Scientist: The target is a PPOX class F420-dependent oxidoreductase from Chloroflexota, or possibly one domain of it.

Target sequence: MAKQSLVERIPESHRYLLADETQAFAWVAAVMPGGGPQLTAVWFNTDGEHILFGTSTGAAKYRYFKANDRVAVSIPDPRDPYKYIQLRGRVELTEEGAVEHTHALSRKYTGQDFNIAPGSVRVMYKVKPQRITLWPPGS

Starting minibinder sequence: SEEEAANEVFLAFAEVQLEVMKDTAEEYRSEPEKYRQLRAYVREAREAIEEVRTGSGDSKEARARYKQALEALMVVSQ

Colleague: All structures and outcomes here come from computation, not from experiment.

Scientist: The first round changes the binder's Asp23 to Glu and Glu31 to Ser. Asp23, in helix 1, grazes the target's Leu39 and Thr40, while Glu31, in a loop, grazes its Gly58. Good idea or bad idea?

Colleague: Good idea: predicted affinity rises, and this becomes the running best. Glu23 rests against the target's Gln38 and Leu39, while Ser31 makes no lasting contact. Glutamate's extra carbon may help it reach that strand, but either replacement could be responsible.

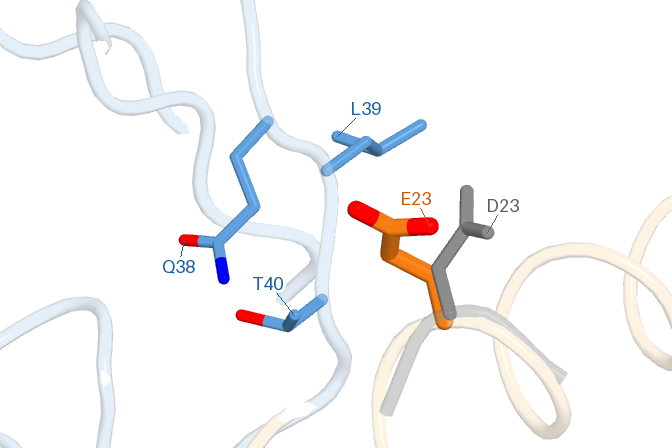
Binder Asp23 to Glu beside target Gln38, Leu39 and Thr40, with the old side chain gray, the new one orange and target residues blue. Only one of the repeated predictions is pictured each time, with dashes for its possible hydrogen bonds; only those that persist from model to model count as bonds in the text.

Scientist: The binder's Val20, in helix 1, sits against the target's Trp27, Leu39, Thr40 and Ala41. Weaker or stronger with Val20 to Ala?

Colleague: Weaker, by prediction. Ala20 keeps only Trp27, and the binder's Phe13 and Val16 lose their hold on that ring. In this setting, removing two methyl groups probably leaves the patch underfilled.

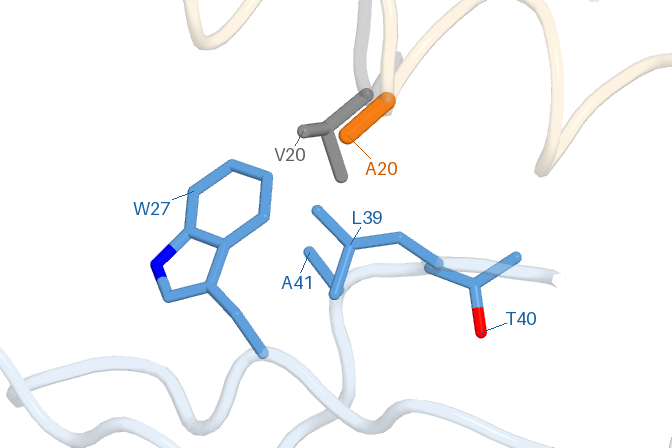
Binder Val20 to Ala, with target Trp27, Leu39, Thr40 and Ala41.

Scientist: Suppose the same Val20 to Ala comes with Glu71 to Arg, at a helix 3 position with no regular target contact. Is it true that this binds more poorly than the running best?

Colleague: Yes, modelled binding is poorer. Arg71 hydrogen-bonds to the target's Gln23 and the backbone of its Tyr109, but Ala20 again reaches only Trp27. The new bonds apparently cannot make up for the thinner packing.

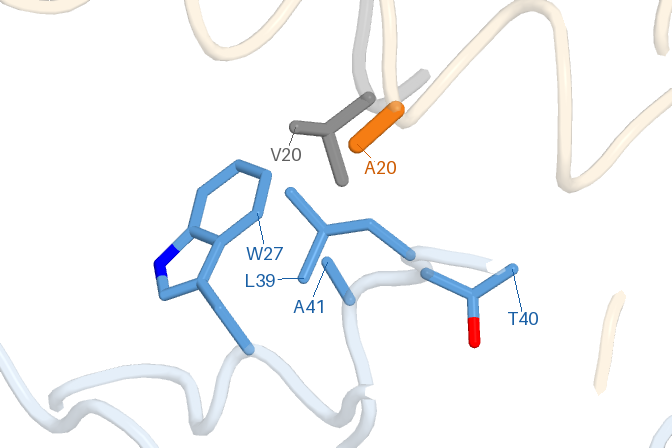
Binder Val20 to Ala, shown against target Trp27, Leu39, Thr40 and Ala41.

Scientist: In helix 1, the binder's Phe13 touches the target's Trp27, Pro76, Pro78 and Pro81. In helix 3, Met74 lies on the target's Phe25, Ala41, Val42 and Trp43. Do Phe13 to Ile and Met74 to Trp undermine the running best?

Colleague: Yes, the prediction is far worse, with no reliable placement of the binder. Tryptophan may be too bulky for methionine's niche, though losing the ring at 13 could also matter.

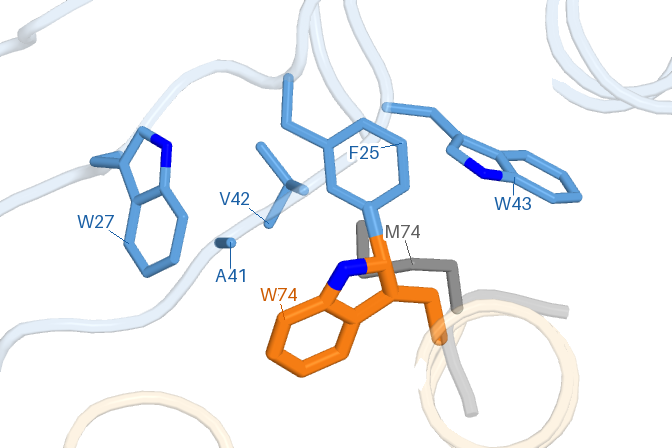
Binder Met74 to Trp, with target Phe25, Trp27, Ala41, Val42 and Trp43.

Scientist: Would Met74 to Phe alone, at that same niche, disrupt binding?

Colleague: Yes, predicted binding is severely disrupted, and again the binder's position is uncertain. Here one replacement is enough. A rigid ring probably cannot fit where flexible methionine does, even though both are hydrophobic.

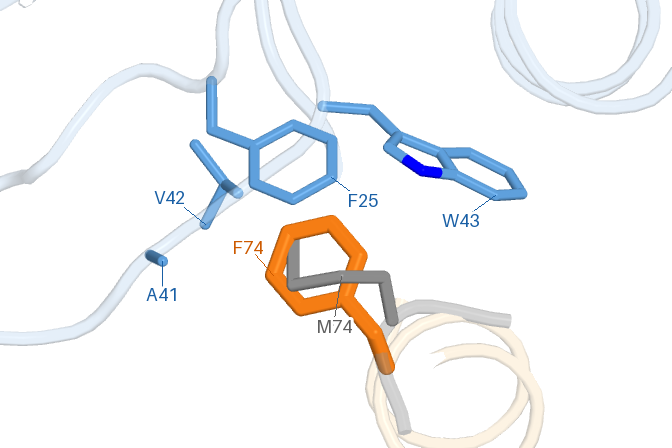
Binder Met74 to Phe among target Phe25, Ala41, Val42 and Trp43.

Scientist: The binder's Glu27, in helix 1, hydrogen-bonds to the target's Gln38 and the backbone of Ala60 and Lys61. It also touches Thr40 and forms a salt bridge with Lys61. Is Glu27 to Thr a good idea?

Colleague: A bad one: expected binding drops sharply. Thr27 merely leans on the target's Ala60. Backbone NH groups at the start of a helix welcome a carboxylate, and short, neutral threonine presumably can satisfy neither them nor the lysine.

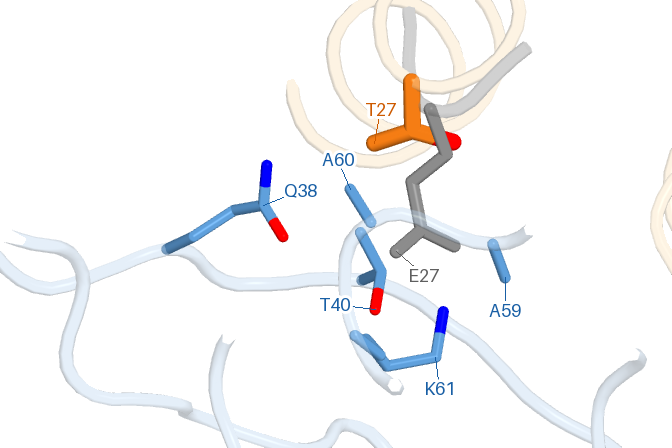
Binder Glu27 to Thr near target Gln38, Thr40, Ala59, Ala60 and Lys61.

Scientist: Next come Val20 to Ala, Met74 to Val and Val75 to Ala together. The binder's Val20 and Met74 occupy the patches already described, and Val75, in helix 3, touches the target's Trp43. Weaker or stronger?

Colleague: Stronger in the model, and all three carry forward. Val74 and Ala75 keep their predecessors' partners, and Ala20 touches the target's Trp27 and Leu39. The binder's Val9 and Phe13 now meet the target's Pro81 and Tyr82, with Phe13 leaving Trp27. Since Ala20 alone is unfavorable, trimming both helices may let them settle together in a way that trimming one cannot.

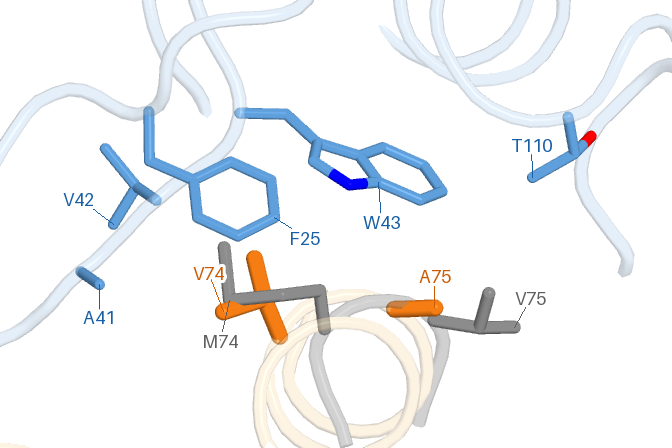
Binder Met74 to Val and Val75 to Ala, with target Phe25, Ala41, Val42, Trp43 and Thr110.

Scientist: The binder's Tyr28, in helix 1, only brushes the target's Ala59. Am I right that Tyr28 to Phe binds more poorly?

Colleague: No, predicted binding is comparable, and the running best stays. Phe28 has no persistent target contact, so the hydroxyl seems to contribute little.

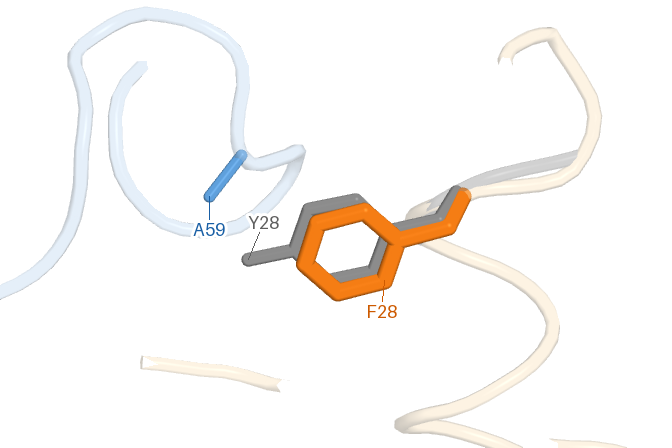
Binder Tyr28 to Phe beside target Ala59.

Scientist: The binder's Gln17, in helix 1, touches the target's Trp27. Ala20 touches Trp27 and Leu39, and Leu70, in helix 3, touches Phe25 and Trp27. Do Gln17 to Glu, Ala20 to Val and Leu70 to His undermine the running best?

Colleague: Yes, computed binding weakens. All three keep their partners, and Val20 adds the target's Thr40, although the binder's Val9 loses the target's Tyr82. A charge at 17 and a polar ring at 70 may suit this aromatic surface poorly, but their effects cannot be separated from valine's.

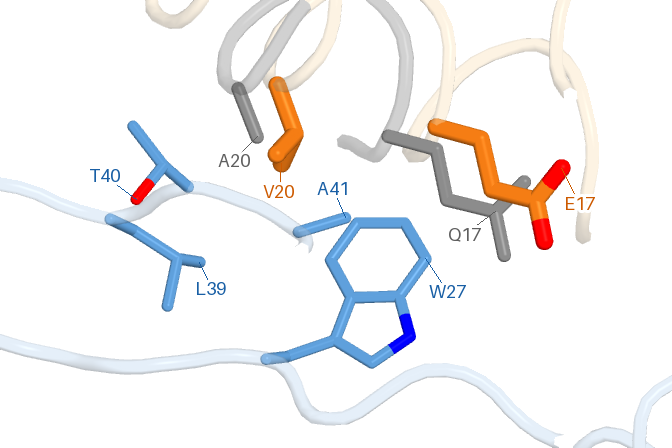
Binder Ala20 to Val and Gln17 to Glu, with target Trp27, Leu39, Thr40 and Ala41.

Scientist: Would Lys67 to Ala disrupt binding? That lysine is in the binder's helix 3 and does not consistently reach the target.

Colleague: No, predicted binding looks undisturbed, and the running best keeps Lys67. Ala67 makes no lasting contact either. The binder's Glu27 loses its bonds to the target's Lys61, so not every lost contact shows in the outcome.

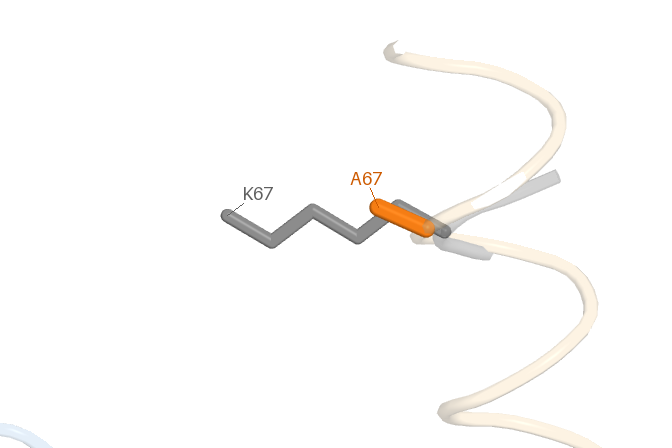
Binder Lys67 to Ala, with no target residue near enough to draw.

Scientist: The binder's Glu71 now rests on the target's Phe25. Glu71 to Ile: good idea or bad?

Colleague: Bad, with a large fall in predicted affinity. Ile71 touches the target's Phe25, Trp43 and Tyr109, but the binder shifts. Its Val9 and Phe13 lose the target's Tyr82, and its Glu27 loses the bond to the target's Ala60 backbone. The added local packing may come at the expense of the overall fit.

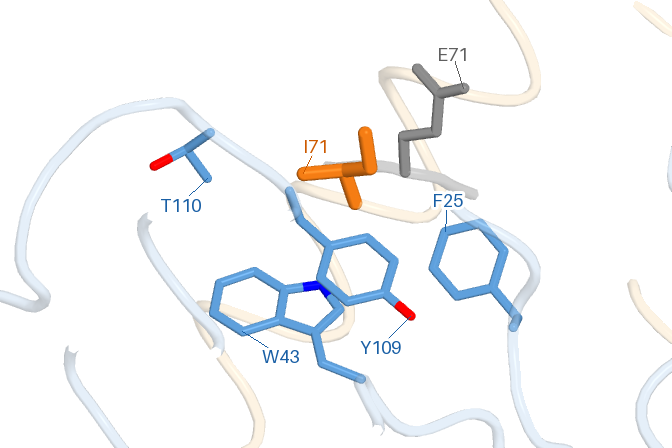
Binder Glu71 to Ile among target Phe25, Trp43, Tyr109 and Thr110.

Scientist: The binder's Tyr66, also in helix 3, has no regular contact with the target. Weaker or stronger with Tyr66 to Phe?

Colleague: Stronger, according to the prediction, so Phe66 joins the running best. It has no regular target contact either, which leaves the gain unexplained by the interface.

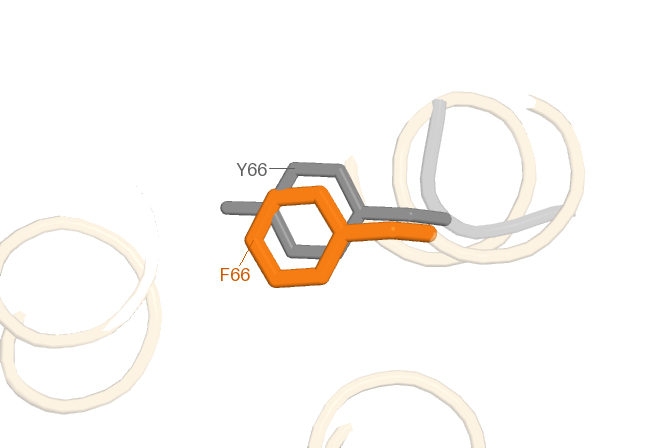
Binder Tyr66 to Phe, with no target residue within drawing range.

Scientist: The binder's Gln17 lies on the target's Trp27, and Glu23 now just skims the target's Gln38, Leu39 and Thr40. Is it true that Gln17 to Asn with Glu23 to Asp binds more poorly?

Colleague: Yes, much more poorly in the model. Both shorter side chains keep their neighbors, but the binder's Glu27 loses its bond to the target's Ala60 backbone. Asparagine and aspartate favor helices less than the residues they replace, so either might unsettle helix 1.

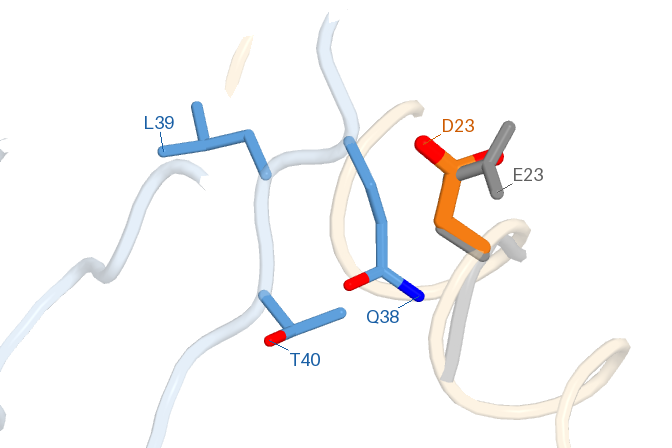
Binder Glu23 to Asp alongside target Gln38, Leu39 and Thr40.

Scientist: Does Glu23 to Ile alone, beside that same strand, undermine the running best?

Colleague: Yes, predicted binding suffers greatly. Ile23 presses on the target's Gln38, but the binder's Ala20 loses the target's Leu39, and its Glu27 loses both backbone bonds. A branched hydrophobic side chain here may disturb how the neighboring residues sit.

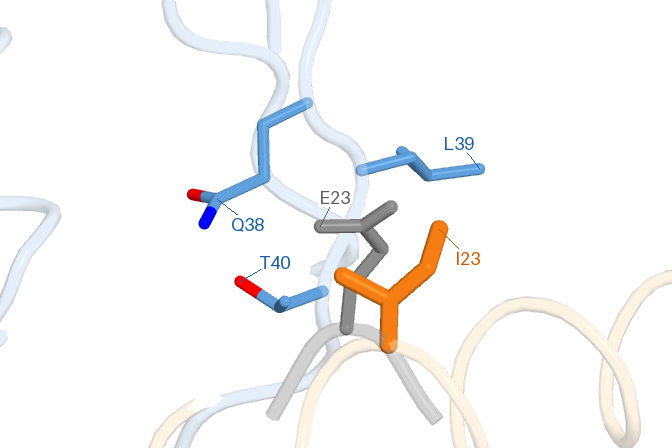
Binder Glu23 to Ile alongside target Gln38, Leu39 and Thr40.

Scientist: In helix 1, the binder's Val16 grazes the target's Leu39, and Gln17 touches Trp27. The binder's terminal Gln78 lies against the target's Trp43 and Phe114, with its backbone hydrogen-bonded to Arg122. Would Val16 to Tyr, Gln17 to Thr and Gln78 to Glu disrupt binding?

Colleague: Yes, heavily, by prediction. Glu78 keeps those contacts and adds a salt bridge to the target's Arg122 and a hydrogen bond to its Trp43 backbone. Thr17 still touches Trp27, while Tyr16 finds no stable partner. The cost may lie in helix 1, but the contacts don't settle it.

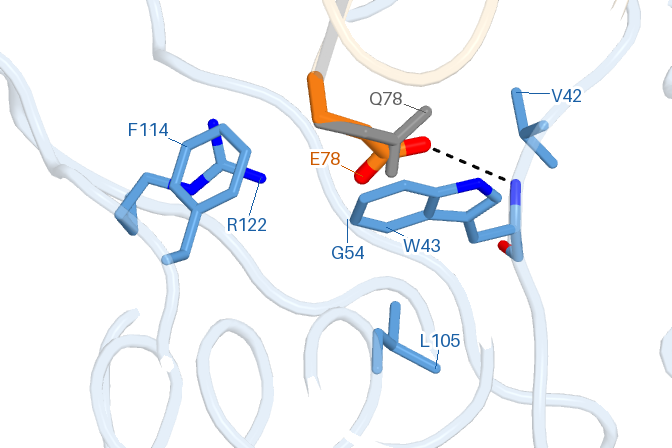
Binder Gln78 to Glu, with target residues including Trp43, Phe114 and Arg122.

Scientist: The binder's Phe13 sits against the target's Pro81 and Tyr82, and Glu23 skims the strand around its Leu39. Are Phe13 to Arg and Glu23 to Pro a good idea?

Colleague: No, expected binding falls steeply. Arg13 keeps only Pro81, and Pro23 loses touch with the target. The binder's Ala20 leaves the target's Trp27, and its Glu27 loses bonds to the target's Gln38 and Lys61 backbone. Proline may distort the helix, and arginine gives up aromatic packing, so both are suspects.

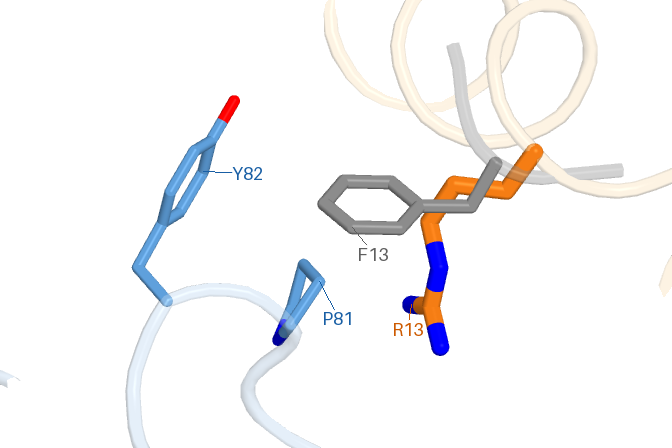
Binder Phe13 to Arg near target Pro81 and Tyr82.

Scientist: Take Val16 to Met, Val74 to Arg and Gln78 to Asp in the binder. Val16 brushes the target's Leu39, Val74 fills the niche between Phe25 and Trp43, and Gln78 meets Trp43, Phe114 and Arg122. Weaker or stronger?

Colleague: Far weaker by prediction, with no trustworthy binding arrangement. A long, charged arginine in that hydrophobic niche is the likeliest cause, though it is not tested alone.

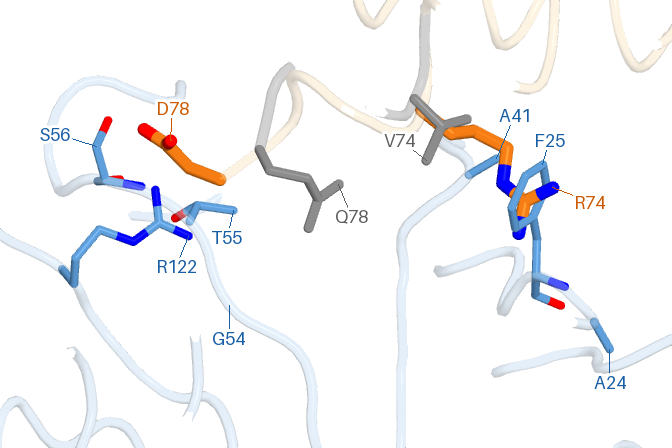
Binder Gln78 to Asp and Val74 to Arg, overlaid on the earlier design's pose, with target residues including Phe25, Ala41 and Arg122.

Scientist: The binder's Ser31 stays clear of the target, Val74 fills that niche, and Ala75 touches the target's Trp43. Am I right that Ser31 to Glu, Val74 to Met and Ala75 to Ile bind more poorly?

Colleague: Yes, modelled binding is far poorer. Glu31 makes no lasting contact, Met74 keeps valine's partners, and Ile75 adds the target's Thr110, but the binder's Glu71 loses the target's Phe25. Extra bulk at 74 and 75 may prop helix 3 away, though Glu31 cannot be excluded.

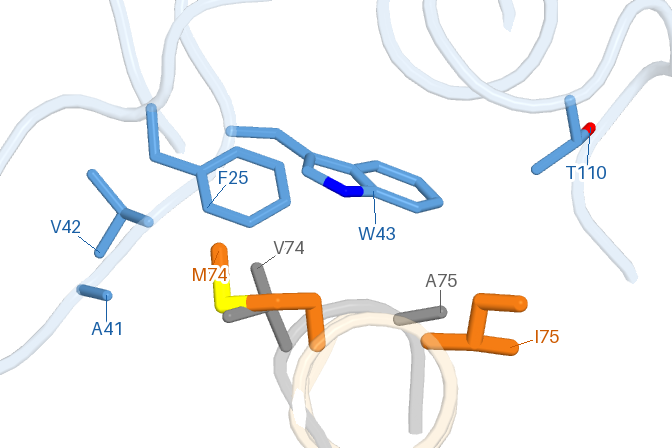
Binder Val74 to Met and Ala75 to Ile, with target Phe25, Ala41, Val42, Trp43 and Thr110.

Scientist: Which design is best overall?

Colleague: The one carrying Val20 to Ala, Asp23 to Glu, Glu31 to Ser, Tyr66 to Phe, Met74 to Val and Val75 to Ala. It is predicted to bind far better than the starting design, with a confidently modelled interface.

Final sequence: SEEEAANEVFLAFAEVQLEAMKETAEEYRSSPEKYRQLRAYVREAREAIEEVRTGSGDSKEARARFKQALEALVAVSQ

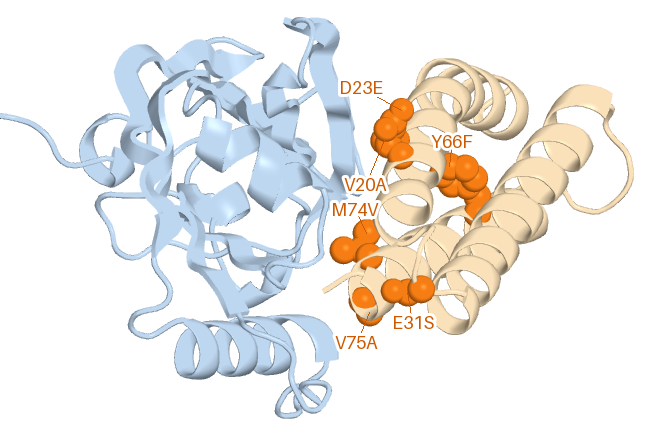
The final complex, with the target pale blue, the binder pale orange and side chains that differ from the start as orange spheres.

Scientist: So what does this target want from a binder?

Colleague: The predictions favor compact hydrophobic side chains at the center: Ala20 against the target's Trp27 and Leu39, Val74 between its Phe25 and Trp43, and Ala75 on its Trp43. These three succeed as a set, and Ala20 alone does not.

Around them, the binder's Gln17 and Leu70 cover the target's Trp27, its Val9 and Phe13 meet the target's Pro81 and Tyr82, and its Gln78 reaches the target's Trp43, Phe114 and Arg122. The polar anchor is the binder's Glu27, whose long acidic side chain binds the target's Gln38 and the helix start at Ala60 and Lys61. Glutamate is also favored at binder positions 23 and 71, and phenylalanine at 66, while 28 and 67 tolerate the replacements tried.

The predictions argue against aromatic rings and probably charge at binder position 74, threonine at 27, isoleucine at 23 or 71, and probably helix-weakening residues in helix 1. Added contacts do not guarantee a gain, so they favor preserving the fit of both helices together.